The target was a P-II family nitrogen regulator.

Target sequence: MKKLECIIRPFKLEDVKEGLDSLGIQGMTVTEVKGFGRQRGHTELYRGSEYAIEFLPKLKIEIVVPDDILDEAVEVILQAANTGKIGDGKIFVIPVEEAIRIRTGERGDEAL

Starting nanobody, numbered sequentially along its chain: QVQLQESGGGLVQAGGSLRLSCAASGTTGIVYRTGWYRQAPGKEREFVAAITTKGDTYYADSVKGRFTISRDNAKNTVYLQMNSLKPEDTAVYYCAVRMRRSEDSPVRNYWGQGTQVTVSS

Co-folded model of the target and the binder:
């Protein structure tokens, strides 16, 4: 099983949710975050000084998927979240050693 | 019991075309999508294409522009039109349906037996 940690533009949340729903993925966690990177904007000169644009709002979506749907889940998120512009974000694919459902003690893919 | 029957595989010259079919039965419950995966010798099974119940389509980058997935609801059959075939497309192609049997059941993939596609250079 793999954890997908997705940094996306906030206005893409509903498109990503719809795509993942088409896979039957209903469990997800969303965190509001601030991102700083290549999308930091242009540098403007004002009286000979430069300044940079601050952190931008992003969403972090976390899901855990069985290995047999990993590629589909990634493709779904890519199609839903892509605008073609710098700042579209990233997907991190992280191995998960074990998942355990708190209510039942079920382990592995059955816990998802 | 969910049963998936693949057909249409075979041997074809590079640049040629094949059309795979996946006829489904026993798909009672909530169906999310039907799709195609492939597995070449010594490699892991990889996603090829899928069509959702709403008709949205998804493709792996390696097949975009060459493969087209479609569905005939009357026949409960999903098709994969494969054009401009390359030797690297050689694999066993598996049909899969992703569904749950009820609201309280886990979502699972149900797999066919596979059909061999061989693309000669």
């Amino acid at each position: 099983m793999k954890k997908l940690e997705c940094i996306i533009r906030p206005f893409k949340l509903e498109d990503v949710k719809e795509g993942l729903d088409s896979l039957g993925i209903q469990g997800m966690t969303v965190t509001e975050v601030k991102g700083f990177g290549r999308q930091r904007g242009h540098t403007e000169l004002y009286r000979g000084s430069e300044y940079a644009i601050e952190f931008l709002p992003k969403l972090k979506i976390e899901i855990v998927v069985p290995d047999d749907i990993l590629d589909e889940a990634v493709e779904v998120i890519l199609q839903a979240a892509n605008t073609g512009k710098i700042g579209d974000g990233k997907i991190f694919v992280i191995p998960v050693e074990e998942a355990i459902r708190i209510r039942t003690g079920e382990r592995g893919d059955e816990a998802l | 019991q969910v049963q998936l029957q693949e057909s249409g595989g075979g041997l074809v010259q590079a640049g040629g075309s094949l059309r795979l079919s996946c006829a489904a039965s026993g798909t009672t419950g909530i169906v999310y999508r039907t799709g195609w995966y492939r597995q070449a010798p010594g490699k892991e099974r990889e996603f090829v294409a899928a069509i959702t119940t709403k008709g949205d389509t998804y493709y792996a980058d390696s097949v975009k522009g060459r493969f087209t997935i479609s569905r005939d609801n009357a026949k409960n059959t999903v098709y994969l039109q494969m054009n401009s075939l390359k030797p690297e497309d050689t694999a066993v192609y598996y049909c899969a349906v992703r569904m749950r049997r009820s609201e309280d059941s886990p979502v699972r993939n149900y797999w066919g037996q596979g059909t061999q596609v061989t693309v000669s250079s």

Every structure and binding outcome below came from computation, and none was measured.

## Mutant 1: T53V/S105A

The T53V/S105A mutant's predicted grip was about as tight as that of the starting design, which remained the reference. Binder positions 53 in CDR2 and 105 in CDR3 made no consistent contact with the target before or after, so their hydroxyl groups probably contributed little.

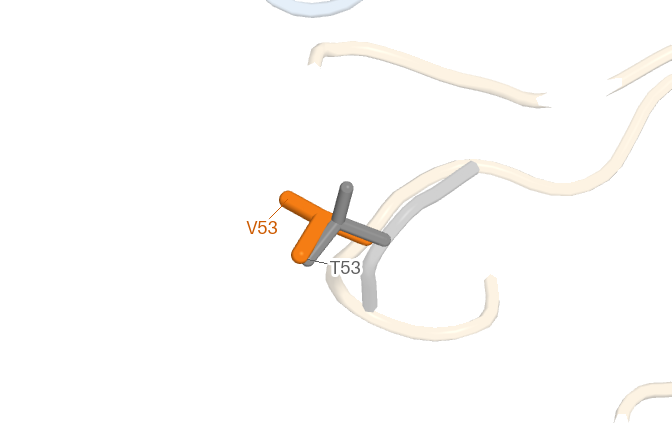
T53V, with the old side chain gray and the new one orange; target residues, blue in other close-ups, are too distant to appear. The close-ups each come from a single predicted structure, whose polar contacts are dashed; the text follows the consensus of the predictions, so the two can differ.

## Mutant 2: Y32L/Y58W

Y32L/Y58W made predicted binding weaker. In the reference, binder Y32 in CDR1 covered target S22, L23 and G24, where a helix ran into a loop. Binder Y58 in CDR2 lay along another helix, against target E75, V76 and Q79. The mutant could not be placed reliably, and either the lost ring at 32 or the larger ring at 58 could have spoiled the fit.

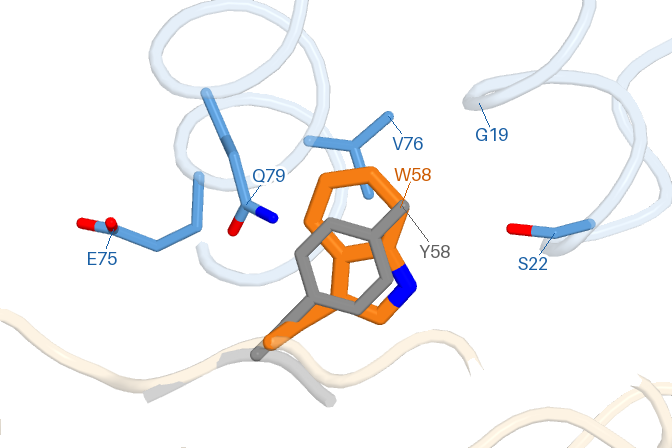
Y58W beside target S22, E75, V76 and Q79.

## Mutant 3: Y32E/T52A/Y58H/V107N

For Y32E/T52A/Y58H/V107N, the takeaway was that predicted binding deteriorated sharply. Besides replacing both tyrosines, it altered binder T52, which had touched target S22, and binder V107, which had touched target G24. No dependable binding mode emerged. Charged or polar groups may have suited these packing sites poorly.

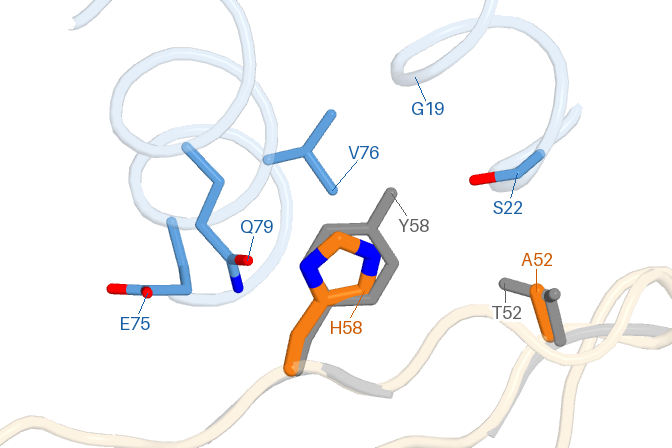
Y58H and T52A overlaid on the reference pose, near target S22, E75, V76 and Q79.

## Mutant 4: Y32P/R33A/V107I/R108L

With Y32P/R33A/V107I/R108L applied, contact with the target was expected to weaken. The mutations removed two salt bridges, from binder R33 to target E72 and from binder R108 to target E110. Proline also replaced the aromatic ring at 32 and may have distorted CDR1, although the mutant's position was too uncertain to tell.

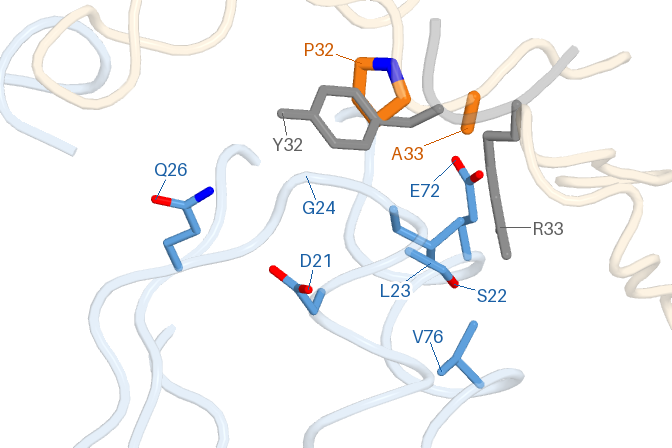
Y32P and R33A near target S22, L23, G24 and E72.

## Mutant 5: Y58R/R98F

Per the model, Y58R/R98F probably impaired recognition of the target severely. Binder R98 in CDR3 had rested against target L23 and I69 and donated a hydrogen bond to the L23 backbone. A rigid phenyl ring may have fitted badly where a flexible chain had lain, or arginine may have suited position 58 poorly. No trustworthy pose was available to separate these ideas.

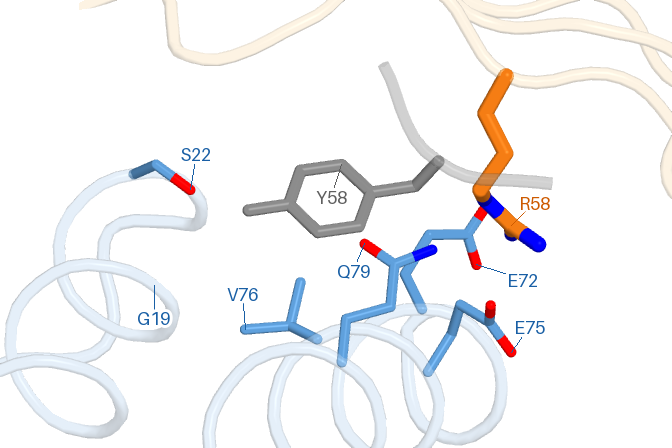
Y58R beside target E72, E75, V76 and Q79.

## Mutant 6: Y32N/R33A

In the prediction, Y32N/R33A seemed to bind about as strongly as the reference, and it was not carried forward. Binder N32 still met target L23 and G24, but no longer S22. Binder A33 gave up arginine's hydrogen bond to target S22 and salt bridge to E72. New contacts may have compensated: binder A50 reached target E72, and binder R100 hydrogen-bonded to target Q26. Even a well-connected arginine could therefore be dispensable.

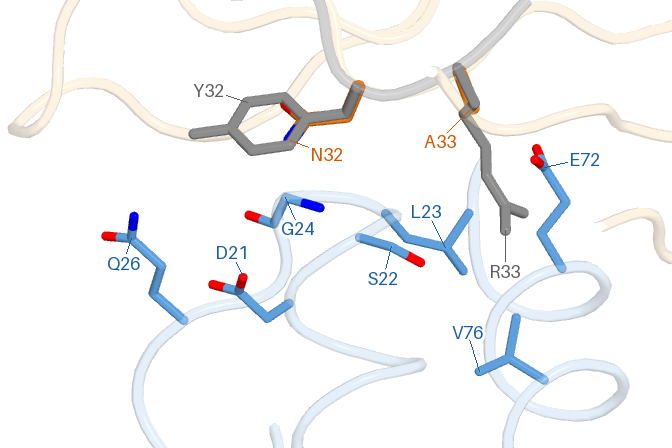
Y32N and R33A near target S22, L23, G24, Q26 and E72.

## Mutant 7: Y32D/R33S

The Y32D/R33S mutant's predicted grip was looser than the reference's, and its placement was unresolved. The same two positions had just tolerated asparagine and alanine. Aspartate resembles asparagine in size but is negatively charged, so repulsion near target D21 was one plausible cause, though serine's effect was not isolated.

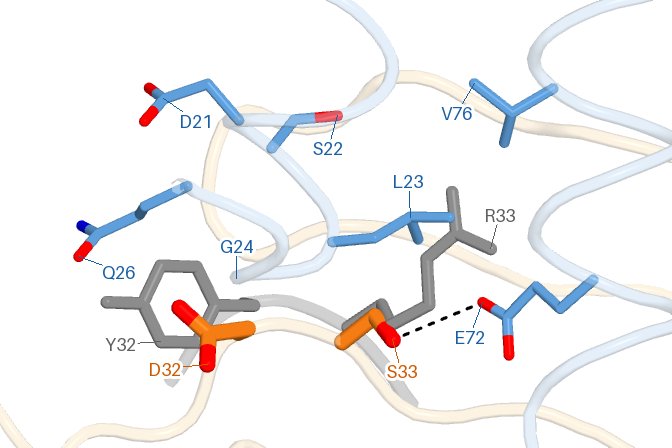
Y32D and R33S near target D21, S22, L23, G24 and E72.

## Mutant 8: Y32F/R33K/Y59D/R98N

Y32F/R33K/Y59D/R98N made computed binding much weaker, leaving no reliable pose. The CDR1 mutations were conservative. However, binder D59 introduced an acid where tyrosine had grazed target E75, and binder N98 may have been too short and polar to cover target L23 and I69.

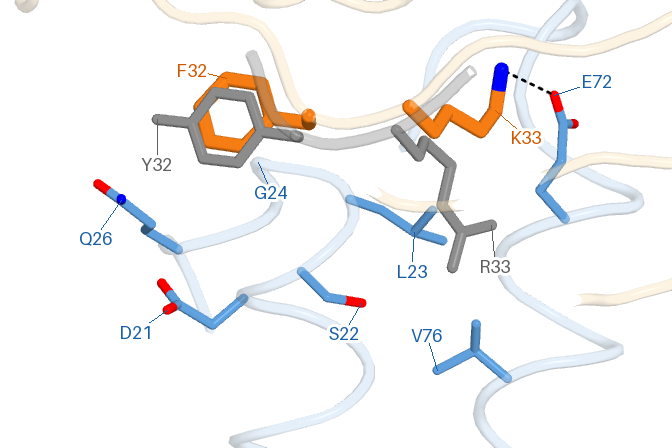
Y32F and R33K near target S22, L23, G24 and E72.

## Mutant 9: Y32R/R98Q/R100Y/R108A

The takeaway for Y32R/R98Q/R100Y/R108A was a steep fall in predicted binding. Along with the Y32 ring, the binder lost three CDR3 arginines: R98 against target L23 and I69, R100 lightly touching target Q26, and R108 paired with target E110. The new complex was too uncertain to show which loss mattered.

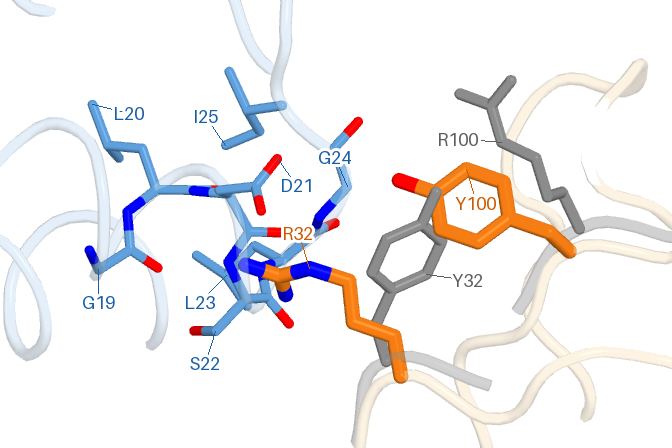
Y32R and R100Y overlaid on the reference pose, near target D21, S22, L23, G24 and I25.

## Mutant 10: Y32W/Y59H/R98K/V107T

When Y32W/Y59H/R98K/V107T was applied, modelled contact with the target weakened greatly. Three of these mutations changed side chains that had met target L23 or G24. Keeping a positive charge at binder position 98 was not enough in this combination, which hinted that shape mattered there, but the new contacts could not be established.

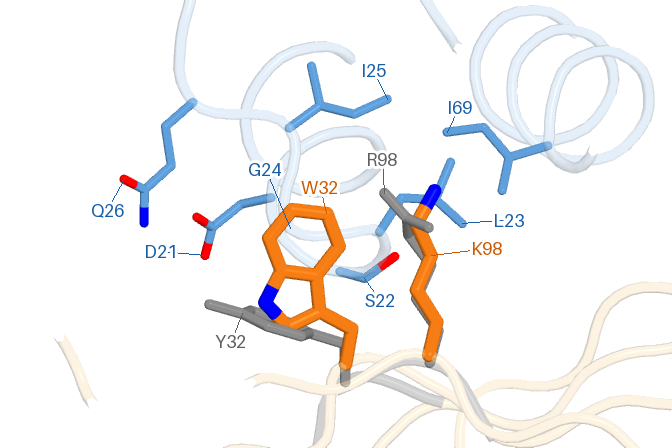
Y32W and R98K overlaid on the reference pose, near target S22, L23, G24 and I69.

## Mutant 11: Y58L/R98M

Per the model, Y58L/R98M probably enhanced recognition of the target, and this mutant became the reference. Binder L58 kept tyrosine's contacts with target E75, V76 and Q79. Binder M98 lost the hydrogen bond to the target L23 backbone, but lay against L23, I69 and now E72. Being flexible and nonpolar, methionine may have covered this patch without the cost of burying a charge.

Elsewhere, binder R33 settled against target S22, and binder R100 gained contact with target Q26 and a hydrogen bond to the G24 backbone. The salt bridge from binder K64 to target E75 disappeared. Neither mutation was tested alone, so the gain belonged to the pair.

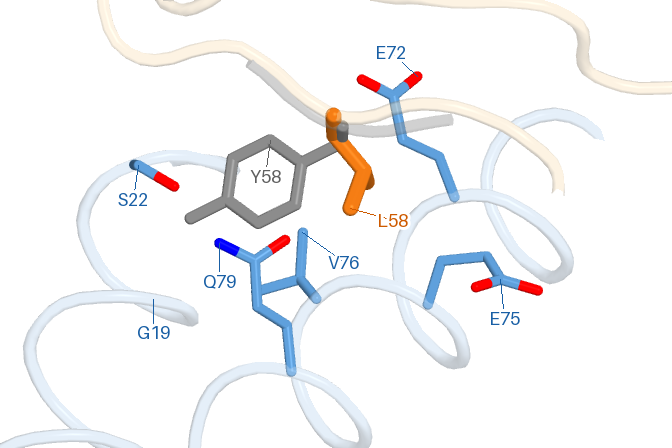
Y58L beside target E72, E75, V76 and Q79.

## Mutant 12: I30R/R33A/Y59W/V107P

In the prediction, I30R/R33A/Y59W/V107P seemed to bind far more strongly than the reference, and it took over that role. Binder V107 had by now only skimmed the target, whereas P107 sat against target G24 and I69. Proline restricts the backbone and may have held CDR3 in a suitable shape.

Binder A33 again gave up the bonds to target S22 and E72, while the binder's framework gained contacts: Y37 with target D71 and E72, and F47 with D71. Binder R30 had no consistent partner, and W59 only brushed target E75 and Q79. Binder L58, R100 and P106 lost packing against target Q79, Q26 and E110, respectively. No single mutation could be credited.

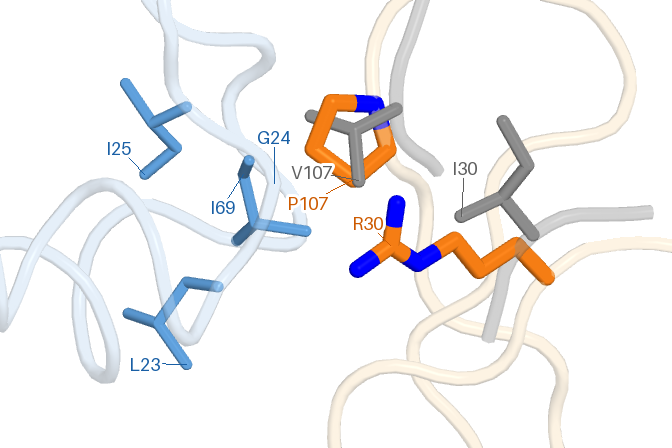
V107P and I30R, with target L23, G24, I25 and I69.

## Mutant 13: P107T/R108Y

The P107T/R108Y mutant's predicted grip was much looser than the new reference's. There, binder R108 had lain against target P66 and D68 and formed salt bridges with target D68 and D109. Tyrosine could not supply that charge, and threonine lacked proline's backbone constraint. Either might explain the result, as no clear binding mode was found.

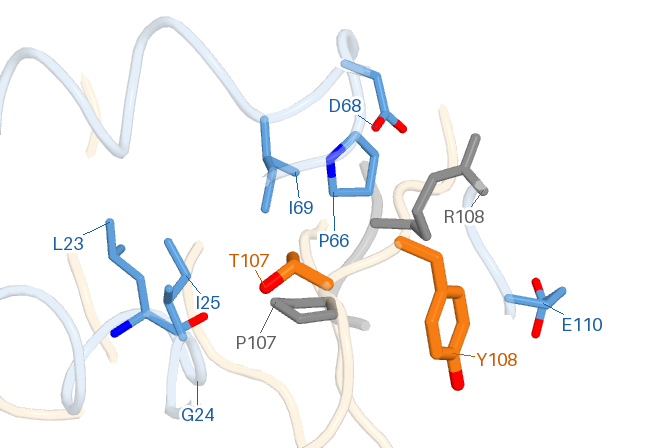
P107T and R108Y overlaid on the reference pose, near target G24, P66, D68 and I69.

## Mutant 14: P107I/R108A

P107I/R108A made predicted binding far weaker, with the mutant's position again uncertain. Isoleucine kept binder position 107 nonpolar, and alanine avoided bulk at 108, yet the pair still fared badly. This suggested a need for proline's shape, arginine's reach and charge, or both.

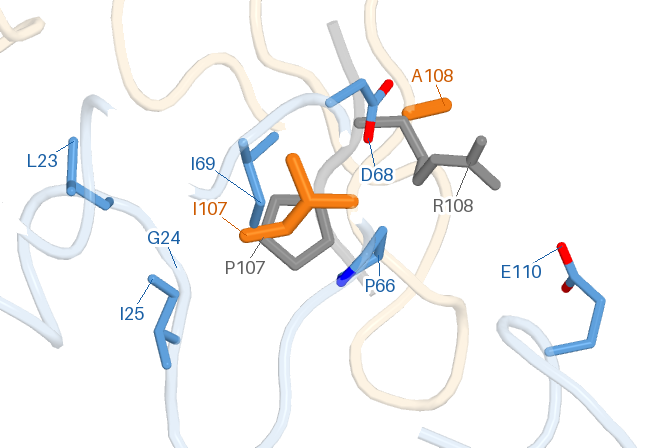
P107I and R108A overlaid on the reference pose, near target G24, P66, D68 and I69.

## Mutant 15: Y32E/R100K

For Y32E/R100K, the takeaway was that computed binding deteriorated greatly. Glutamate replaced the binder's ring over target S22, L23 and G24 with a negative charge near target D21. Lysine may also have failed to reproduce binder R100's hydrogen bond to the target G24 backbone. Without a reliable structure, both explanations remained conjecture.

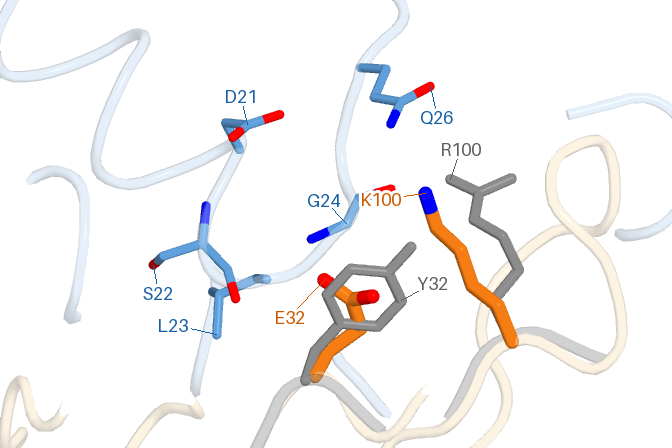
Y32E and R100K overlaid on the reference pose, near target D21, S22, L23, G24 and Q26.

## Mutant 16: Y32N/P107V

With Y32N/P107V applied, contact with the target was expected to weaken. Binder N32 kept target L23 and G24 but lost S22, while binder V107 touched target G24 and I25 instead of G24 and I69. Binder K54 also lost its packing against target S22, and binder S105 its hydrogen bond to target E110, although binder P106 gained contact with E110. Since Y32N had been tolerated in mutant 6, losing proline was the likelier cause, though the backgrounds differed.

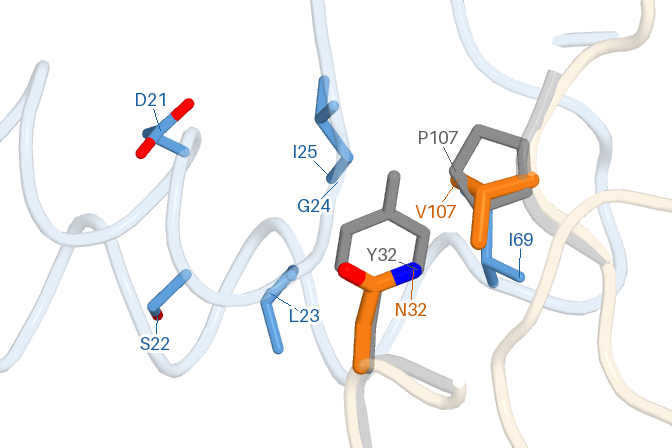
P107V and Y32N near target S22, L23, G24, I25 and I69.

## Mutant 17: Y32W/N109K

Per the model, Y32W/N109K probably impaired recognition severely. Binder K109 kept asparagine's hydrogen bonds to target D68, added contact with I69, and exchanged a hydrogen bond to E72 for a salt bridge. Binder W32 lost target S22, which binder T52 picked up. Meanwhile, binder Y37, P106 and R108 lost packing against target D71, D109 and D68, respectively. The larger side chains may have displaced their neighbours, but the contacts did not fully explain so large a drop.

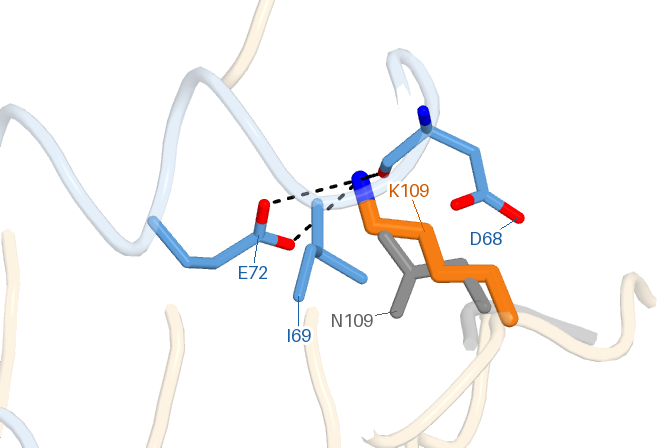
N109K beside target D68, I69 and E72.

## Mutant 18: Y32V/R108Y

In the prediction, Y32V/R108Y seemed to bind much less strongly than the reference, and it could not be positioned with confidence. Binder P107 was retained this time, so proline could not offset these mutations. The lost salt bridges to target D68 and D109 were a plausible cause, as was valine's shorter reach toward target S22, L23 and G24.

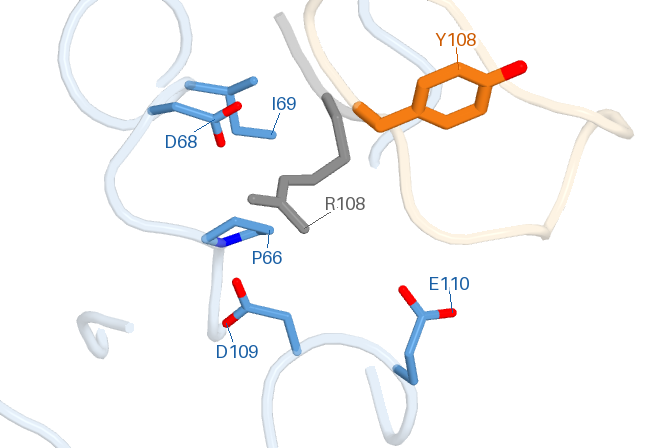
R108Y overlaid on the reference pose, near target P66, D68, D109 and E110.

## Mutant 19: L58F/S105H

The L58F/S105H mutant's predicted grip was far looser than the reference's, with no dependable pose. Binder L58 had fitted against target E72, E75 and V76, and binder S105, idle in the starting design, had come to hydrogen-bond with target E110. A ring at either position may have crowded the interface.

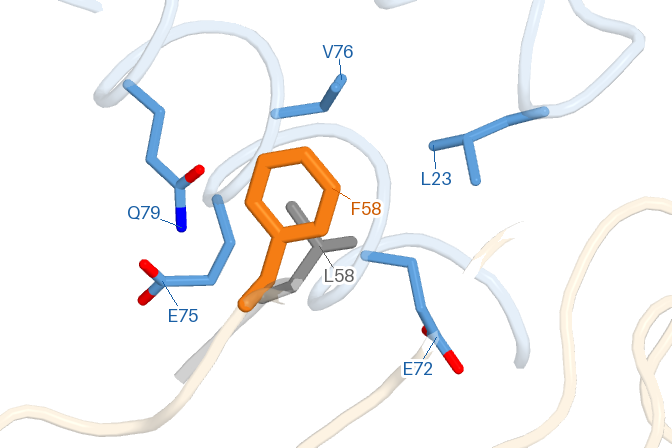
L58F overlaid on the reference pose, near target L23, E72, E75, V76 and Q79.

## What the target wanted

The best design was mutant 12, which carried I30R/R33A/Y58L/Y59W/R98M/V107P. It was predicted to bind far better than the starting nanobody, through a confidently modelled interface.

Final sequence: QVQLQESGGGLVQAGGSLRLSCAASGTTGRVYATGWYRQAPGKEREFVAAITTKGDTLWADSVKGRFTISRDNAKNTVYLQMNSLKPEDTAVYYCAVMMRRSEDSPPRNYWGQGTQVTVSS

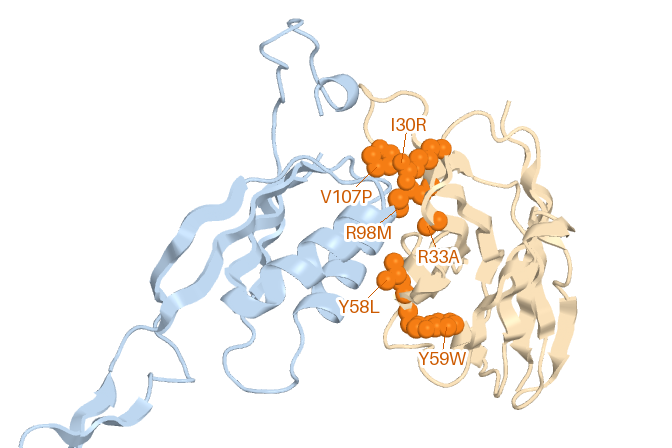
The whole final complex, with the target pale blue, the binder pale orange and side chains that differ from the start as orange spheres.

The predictions favored nonpolar cover for target L23, G24, I69 and V76. The binder supplied it with an aromatic Y32, a compact L58, a flexible M98 and a rigid P107, while its framework rings Y37 and F47 rested against target D71 and E72. Alanine sufficed at binder position 33, and R30 and W59 had no clear interface role.

Around that core, the predictions favored polar partners for a largely acidic surface. Binder R108 paired with target D68 and D109, binder K54 with target D21, and binder D104 with target R103. Small neutral side chains made hydrogen bonds, from binder N109 to target D68 and E72 and from binder S105 to target E110. Binder R100 reached the target G24 backbone, and binder P106 lay against target P66, D109 and L112.

They disfavored binders with an acid at 32, replacements for P107 or R108, lysine at 109, or tryptophan or phenylalanine at 58. Of the replacements tried at 98, only methionine appeared in an improved design. Because every mutant combined several mutations, these preferences were inferences about individual positions.